# Fitting a minibinder to a helical patch on a MazG protein

A glycine, the amino acid with no side chain, leaves a hollow among the leucines, isoleucines and charged residues of this helical site. The site belongs to the putative catalytic core domain of a MazG NTP pyrophosphohydrolase from Enhygromyxa salina.

The target sequence: MKEAMNMEEQHKLTELELNSIAYHDGLDRGKLEGKLEGKLEGLAEILFTILELRELPIDAATEARIRACNNPDLLKRWAARATQASETASIFD

The starting design, a 91-residue minibinder: NSDSKEKVEKARQILIDILEAIKNDKSGSLATLIQTALQVIDILDEDDDEDDEEEDKFFNKIIAILRVLAEIPNGKLTDEAIDELIKILEQ

Predicted structure:
Amino acid sequence: MKEAMNMEEQHKLTELELNSIAYHDGLDRGKLEGKLEGKLEGLAEILFTILELRELPIDAATEARIRACNNPDLLKRWAARATQASETASIFD
Amino acid sequence: NSDSKEKVEKARQILIDILEAIKNDKSGSLATLIQTALQVIDILDEDDDEDDEEEDKFFNKIIAILRVLAEIPNGKLTDEAIDELIKILEQ
Repeated sequence: MKEAMNMEEQHKLTELELNSIAYHDGLDRGKLEGKLEGKLEGLAEILFTILELRELPIDAATEARIRACNNPDLLKRWAARATQASETASIFD
Repeated sequence: NSDSKEKVEKARQILIDILEAIKNDKSGSLATLIQTALQVIDILDEDDDEDDEEEDKFFNKIIAILRVLAEIPNGKLTDEAIDELIKILEQ
């Protein structure tokens, strides 16, 4: 532990700690929303990549449907179907 | 948390094992690798009410692996591609 700080420095740290608490509370809320959004985006990317690897066409409606999906389990289901689908549209059945 | 680290390590080893099997025996396929990656994602998502940065980082590695696969012409897994995928998993 480094040297003890004087009272003025301790006062600044208390202000920084209070600001840090408010900052981290906002980050925790944003992190939860960002984590779900990031997971959805990652699963959609996985699905797009599988369709591309299998040379299945992705029209604009299909892309929009995948990107609008807010259910990670559904995206995982579609991705699993995409590994064996004969047609892009059949992943949604 | 030790449970999350165990899940990530198990997931990592499953993917490395299938990659090494493909490299050494040519017994796996791209579809098998992708289906294994989806199973690993389900392992990471099991019974988890908490955010876990170890699991999130590993999920991002799975995305990176799939992006490397998308760059491979005609989907052929060469030994060099497999070595790169293992390198990503080991980071």

Every structure and effect described here comes from computer prediction, with nothing measured. The binder meets the target through its second and third helices and the loop between them. Each round changes the best design so far, called the template. Changes are always to the binder, and target residues are labelled as such.

## The edges of the interface

Round 1 changes leucine 69 to tryptophan, where the third helix only grazes target Leu53. Taken alone, this variant is predicted to bind less tightly than the starting design, which remains the template. No reliable bound arrangement emerges, so there are no new contacts to inspect. The large indole ring may simply be hard to accommodate here.

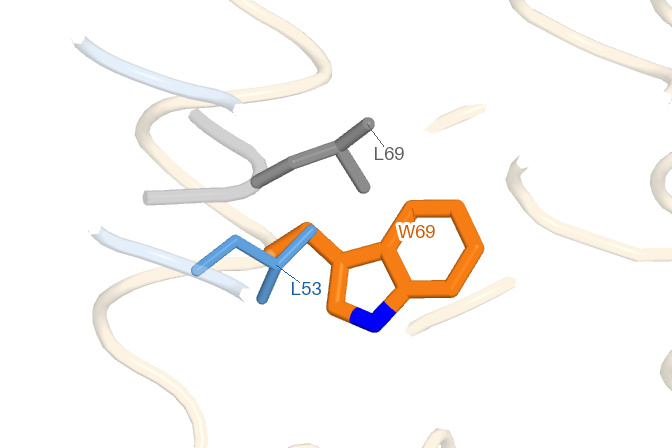
Leucine 69 to tryptophan beside target Leu53, with the old side chain gray, the new one orange and target residues blue. Here and below, any dashes link polar atoms that lie close in one sampled model; the discussion ignores those that don't recur across predictions.

Round 2 changes alanine 31 to glutamine, aspartate 49 to asparagine and arginine 67 to lysine. The first two have no steady target contact, while Arg67 lies against target Glu45 and forms a salt bridge with it. Our model suggests that the trio enhances recognition, and it becomes the template.

Gln31 now hydrogen bonds to the backbone of target Thr83, Lys67 keeps the salt bridge, and Asn49 still has no steady partner. The binder also shifts, bringing Leu38 onto target Ile50 and Leu69 onto target Leu53. The hydrogen bond and added packing could both help, but no single change can claim the credit.

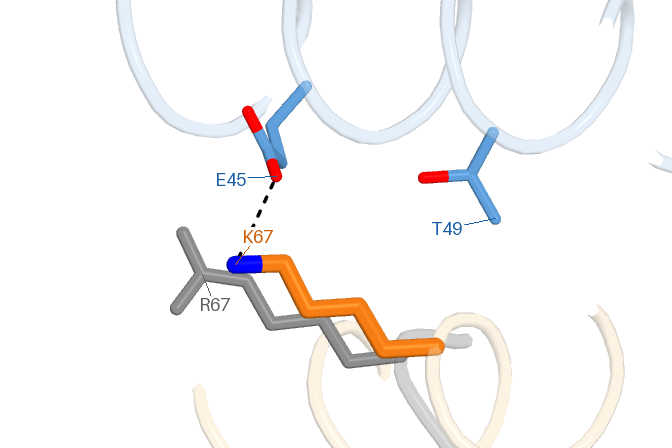
Arginine 67 to lysine, with target Glu45 and Thr49.

## The second helix and the loop

Round 3 changes leucine 38 to methionine and aspartate 51 to phenylalanine. Leu38 rests on target Ile50, Ala79 and Ala80, and Asp51, in the loop, brushes target Lys35. The pair is predicted to help binding greatly, and both changes are carried forward.

Met38 keeps the same partners, while Phe51 lies against target Lys39. As the binder resettles, Ile34 picks up target Thr83 and Gln35 loses it, and Asp45 and Asp48 come near the like charge of target Asp73. Flexible methionine may fit the surface better, and an aromatic ring can cover the hydrocarbon stem of a lysine, though this round cannot separate the two effects.

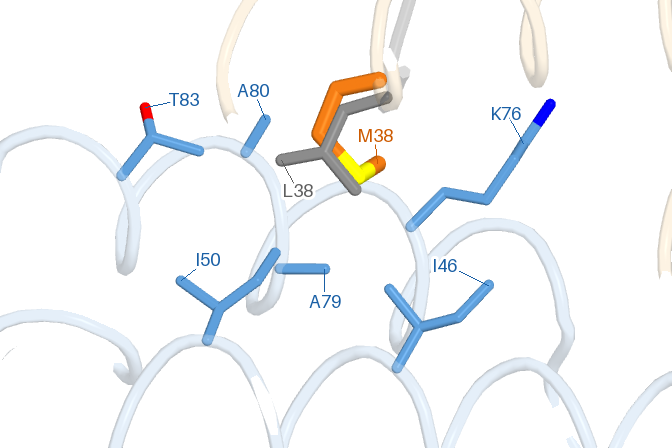
Leucine 38 to methionine among target Ile46, Ile50, Lys76, Ala79, Ala80 and Thr83, with the old binder overlaid on the new pose.

Round 4 changes isoleucine 34 to leucine, at a position touching target Ile50, Leu53 and Thr83. Predicted binding rises, and this design becomes the template. Leu34 holds those partners and adds target Arg54. Nearby, Gln35 settles on target Thr83 and Gln84, and Met38 reaches target Lys76. Leucine branches one carbon farther from the backbone than isoleucine, which probably lets this helix seat more snugly.

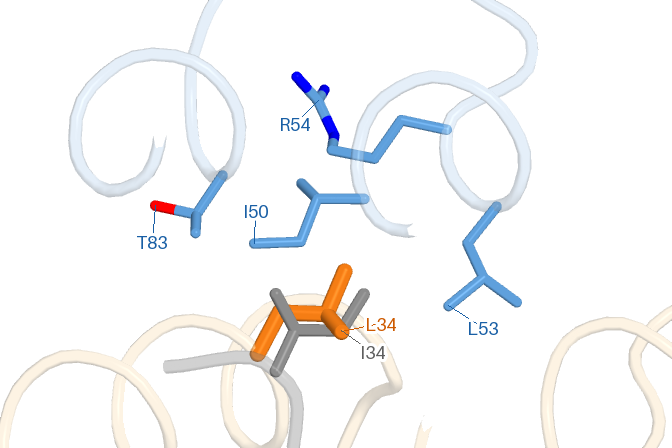
Isoleucine 34 to leucine, with target Ile50, Leu53, Arg54 and Thr83.

## The glycine hollow and the patch around target Leu53

Round 5 changes phenylalanine 59 to valine. The ring of Phe59, on the third helix, covers target Gly42, Leu43 and Ile46. On its own, the variant is expected to bind less tightly than the template and is set aside. Val59 only skims target Ile46, and new contacts from Ile41 and Ile63 come alongside losses at Leu34 and Gln35. Valine is probably too short to fill the space over the glycine.

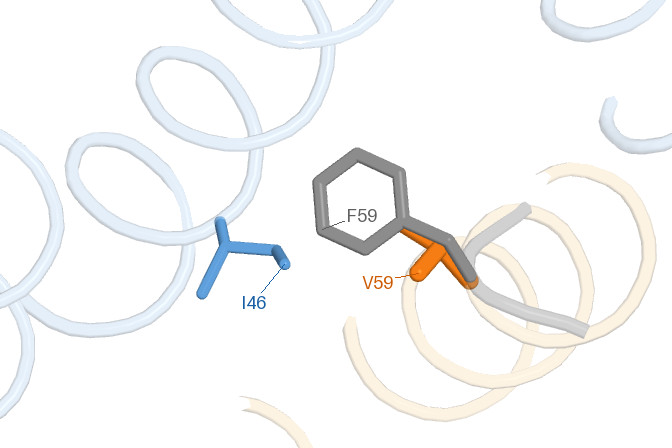
Phenylalanine 59 to valine near target Ile46, with the old binder overlaid on the new pose.

Round 6 changes leucine 30 to phenylalanine, phenylalanine 59 to tyrosine and lysine 67 to histidine. The old residues contact target Leu53, the Gly42 hollow and Glu45, respectively. The model suggests that this set severely hinders recognition, so the template stays.

Phe30 still meets target Leu53. Tyr59 lies against target Lys39 and Leu43 and hydrogen bonds to their backbone, but leaves target Gly42 and Ile46. His67 trades the salt bridge for a hydrogen bond. The new polar contacts may be poor compensation for lost nonpolar packing, although any of the three could be responsible.

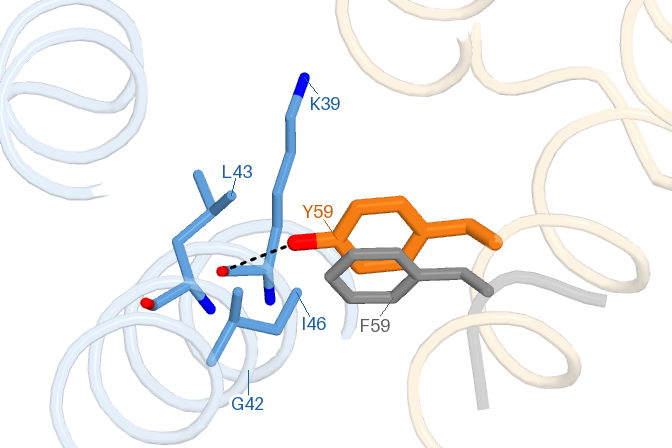
Phenylalanine 59 to tyrosine, with target Lys39, Gly42, Leu43 and Ile46.

Round 7 changes leucine 30 to tyrosine and leucine 34 to phenylalanine. Both leucines touch target Leu53, and Leu34 also reaches target Ile50, Arg54 and Thr83. The pair hurts predicted binding badly and is dropped. Both rings keep target Leu53, but Phe34 loses target Ile50 and Arg54, and the binder moves so that Leu69 comes off the target. Two rings may be more than this patch can hold.

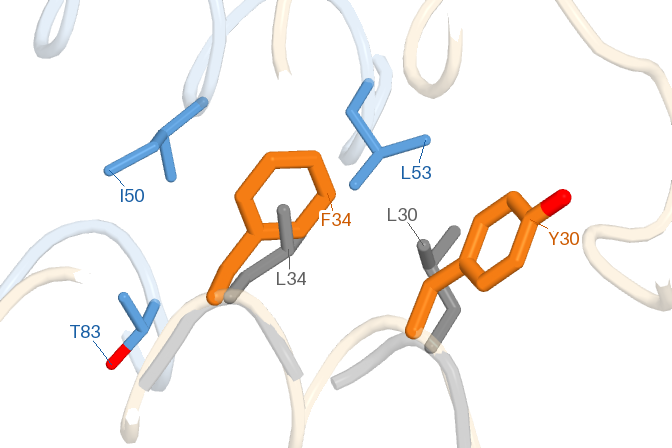
Leucine 34 to phenylalanine and leucine 30 to tyrosine, with target Ile50, Leu53 and Thr83 and the old binder overlaid on the new pose.

## Along the third helix

Round 8 changes isoleucine 63 to methionine and leucine 66 to histidine. Both old residues rest on target Ile46, with Ile63 also over target Gly42. Computed binding drops, and neither change is kept. Met63 retains its partners and His66 adds target Thr49, while Leu34 loses target Arg54 and Glu50 loses target Lys35. A polar histidine against an isoleucine is a plausible cost, but the methionine may contribute too.

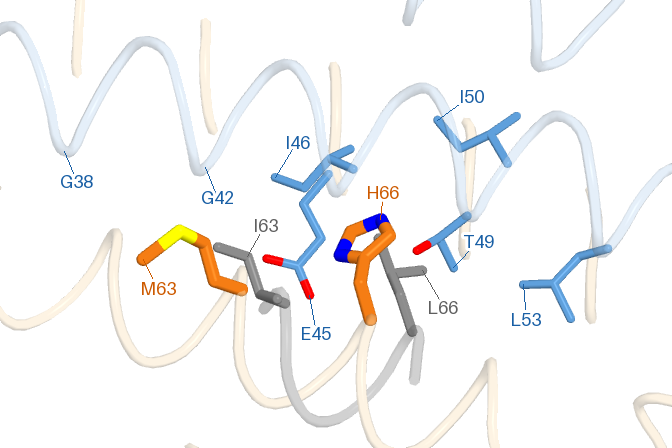
Leucine 66 to histidine and isoleucine 63 to methionine, with target Gly38, Gly42, Glu45, Ile46, Thr49, Ile50 and Leu53.

Round 9 changes alanine 70 to valine, where the small side chain touches target Leu53. This variant is predicted to bind about as tightly as the template, which is retained. Val70 adds target Glu52, and a shift brings Ala64 against target Tyr23. There seems to be room for a little more bulk here, with no evident reward.

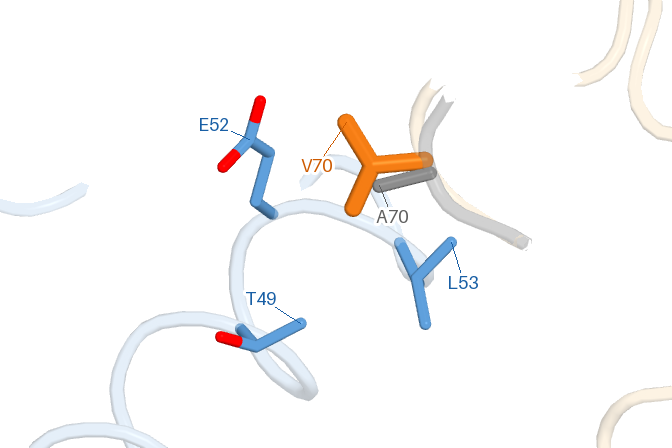
Alanine 70 to valine beside target Thr49, Glu52 and Leu53, with the old binder overlaid on the new pose.

## Around target Thr83 and the lysines

Round 10 changes glutamine 31 to glutamate and leucine 34 to valine. Gln31 hydrogen bonds to the backbone of target Thr83, and Leu34 spans target Ile50, Leu53, Arg54 and Thr83. Our model suggests that the pair hinders recognition, so it goes no further.

Glu31 loses the hydrogen bond, perhaps because a carboxylate cannot donate one as an amide can. The shorter Val34 no longer reaches target Arg54, and the binder shifts, taking Met38 off target Lys76 and Leu69 off target Leu53. Either change could account for the result.

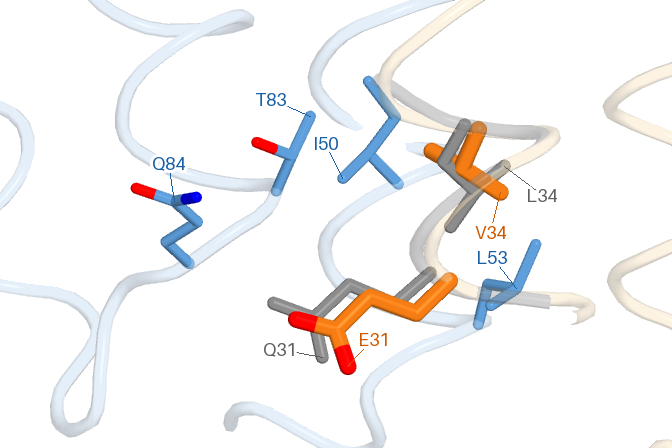
Leucine 34 to valine and glutamine 31 to glutamate, with target Ile50, Leu53, Thr83 and Gln84 and the old binder overlaid on the new pose.

Round 11 changes phenylalanine 51 to lysine and leucine 69 to glutamine, which sit against target Lys39 and Leu53, respectively. Together they are predicted to hurt binding sharply, and the template stands. Position 51 gains a backbone hydrogen bond to target Lys35 but puts a positive charge near target Lys39. Gln69 still touches target Leu53, now with a polar side chain. Repulsion and weaker hydrophobic contact are both likely costs.

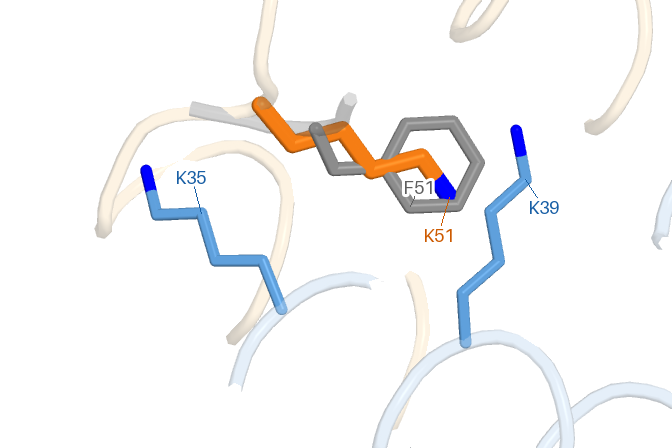
Phenylalanine 51 to lysine, with target Lys35 and Lys39.

Round 12 changes glutamine 35 to asparagine, glutamate 50 to arginine and phenylalanine 59 to histidine. Gln35 touches target Thr83 and Gln84, Glu50 lies against target Lys35, and Phe59 fills the glycine hollow. Modelled binding falls steeply, and all three are discarded. Asn35 hardly reaches its partners, Arg50 and His59 make no steady contact, and Leu34 and Met38 lose some packing. The damage is probably shared across the interface.

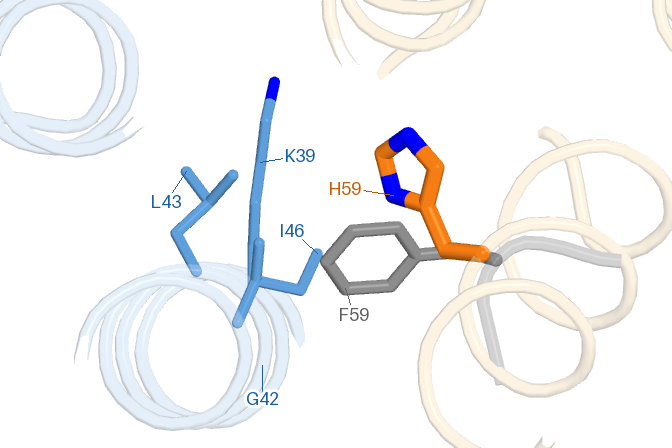
Phenylalanine 59 to histidine, with target Lys39, Gly42, Leu43 and Ile46.

## The salt bridges

Round 13 changes lysine 67 to asparagine, at the salt bridge to target Glu45. By itself, the variant is expected to bind about as well as the template, which keeps its lysine. Asn67 only brushes target Glu45 and Thr49, so the bridge appears dispensable. Charge pairs often gain little over the contacts each partner could make with water.

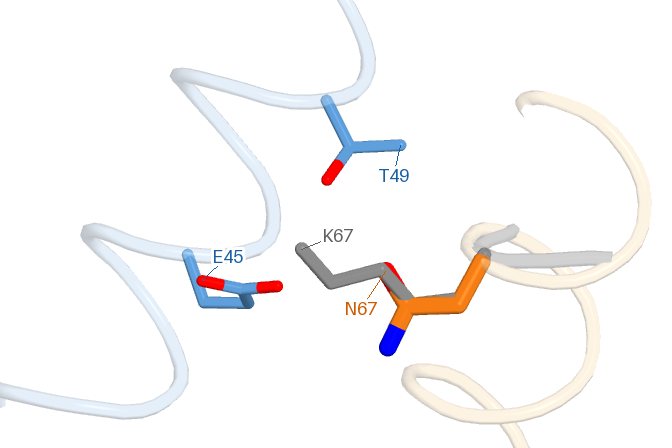
Lysine 67 to asparagine, with target Glu45 and Thr49.

Round 14 changes aspartate 42 to asparagine, at a salt bridge to target Lys76. The model suggests that recognition is essentially unaffected, and Asp42 stays. Asn42 makes only glancing contact with the lysine, while Ile41 picks up target Ile46. Binder Asp45 also pairs with target Lys76 in the template, which may make this bridge redundant.

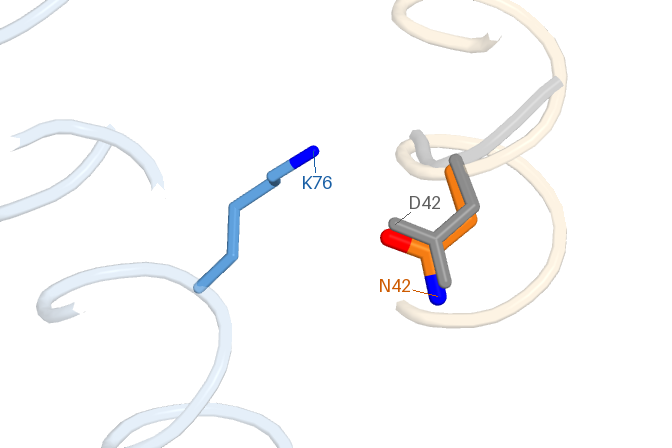
Aspartate 42 to asparagine beside target Lys76.

## The surface from target Lys39 to Thr83

Round 15 changes glutamine 35 to asparagine and asparagine 49 to tryptophan. Gln35 rests on target Thr83 and Gln84, while Asn49 just grazes target Lys39. The combination greatly hurts predicted binding and is left behind. Trp49 does lie against target Lys39, but Asn35 has no steady contact, and the binder moves, pulling Met38 off target Ile50. The shorter amide, the bulky ring or both may unseat the second helix.

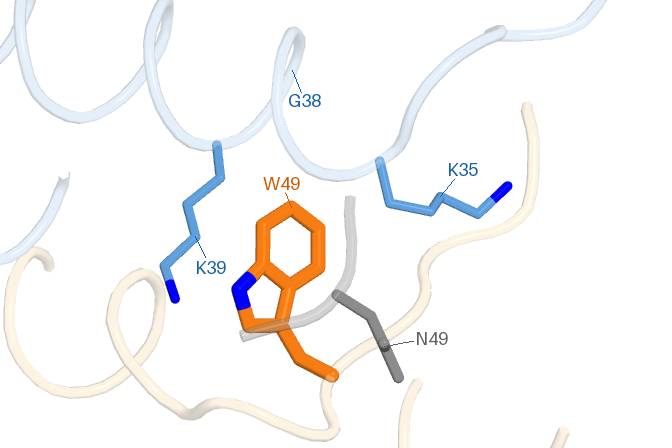
Asparagine 49 to tryptophan near target Lys35, Gly38 and Lys39, with the old binder overlaid on the new pose.

Round 16 changes methionine 38 to leucine, isoleucine 41 to valine and aspartate 45 to alanine. Met38 touches target Ile50, Lys76, Ala79 and Ala80, Ile41 touches target Lys76, and Asp45 bridges target Lys39 and Lys76. Predicted binding drops a long way, so the template is unchanged.

Leu38 trades target Lys76 for Thr83, Val41 moves to target Ile46, and Ala45 forms neither salt bridge. The binder shifts, with Asp47 taking up target Lys39 and Leu34 losing target Ile50 and Arg54. Loosening three contacts with target Lys76 at once may explain the loss.

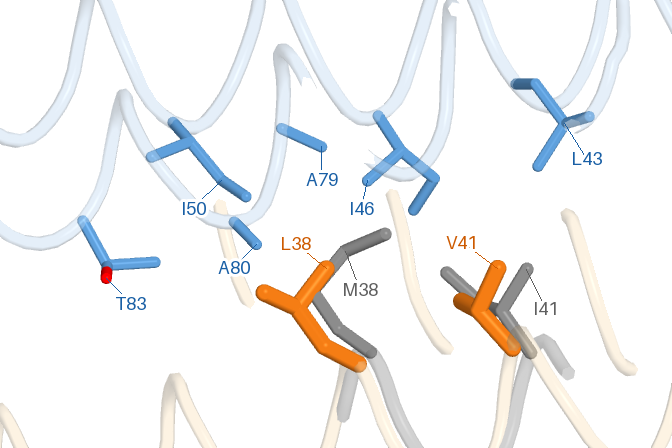
Methionine 38 to leucine and isoleucine 41 to valine, with target Leu43, Ile46, Ile50, Ala79, Ala80 and Thr83 and the old binder overlaid on the new pose.

## The hollow at target Gly42

Round 17 changes phenylalanine 59 to leucine, over target Gly42, Leu43 and Ile46. Taken alone, the variant is predicted to bind less tightly, and Phe59 remains. Leu59 keeps target Gly42 and Ile46 but misses Leu43, and Gln35 and Met38 each lose a partner. As with valine, being hydrophobic seems insufficient without the ring's breadth.

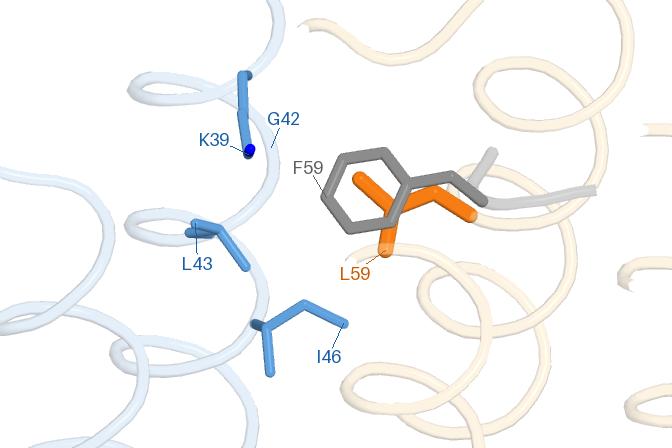
Phenylalanine 59 to leucine, with target Lys39, Gly42, Leu43 and Ile46.

Round 18 changes phenylalanine 59 to tyrosine, this time alone, over the same three target residues. Our model suggests that it hinders recognition, and it is not adopted. Tyr59 touches target Leu43 and Ile46 but leaves Gly42 as the binder shifts. The hydroxyl probably keeps the ring from settling into the hollow. The loss is milder than in round 6, suggesting that the other changes there carried a cost too.

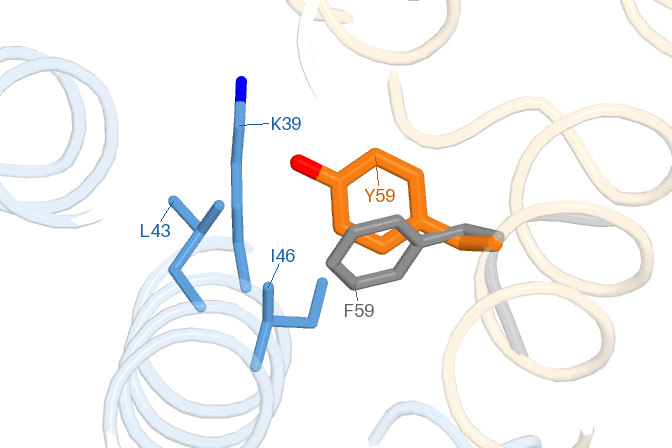
Phenylalanine 59 to tyrosine near target Lys39, Leu43 and Ile46, with the old binder overlaid on the new pose.

## What this target wants

The best design is the template from round 4: NSDSKEKVEKARQILIDILEAIKNDKSGSLQTLLQTAMQVIDILDEDDNEFDEEEDKFFNKIIAILKVLAEIPNGKLTDEAIDELIKILEQ

It differs from the start at Gln31, Leu34, Met38, Asn49, Phe51 and Lys67. Its interface is confidently modelled and its predicted binding is far better, though whether it really binds is unknown.

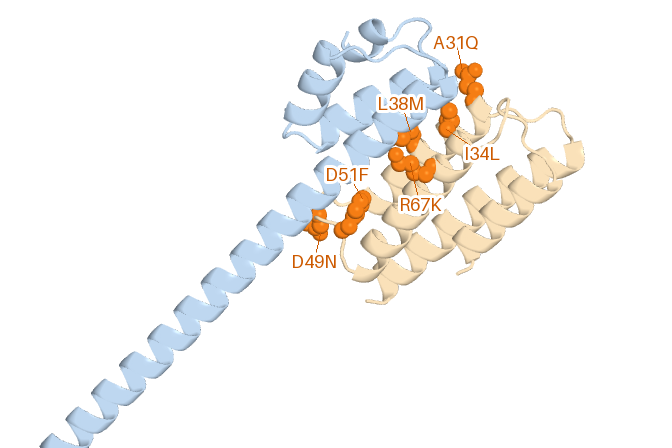
The final complex, with the target pale blue, the binder pale orange and side chains that differ from the start as orange spheres.

The predictions favor closely fitted nonpolar side chains. The clearest cases are binder position 59, where phenylalanine over target Gly42, Leu43 and Ile46 outperforms valine, leucine and tyrosine, and position 34, where leucine beats isoleucine against target Ile50 and Leu53.

Evidence from combined changes also favors Met38 against target Ile50, Ala79 and Ala80, Phe51 on target Lys39, and glutamines at 31 and 35 by target Thr83. It supports keeping Leu30, Ile41, Ile63, Leu66 and Leu69 aliphatic, and leaving Asp45 between target Lys39 and Lys76. The salt bridges from Asp42 and Lys67 each appear optional, and position 70 accepts alanine or valine.

The predictions argue against large rings crowded around target Leu53, polar replacements on the nonpolar face, and added positive charge in the loop beside the target's lysines.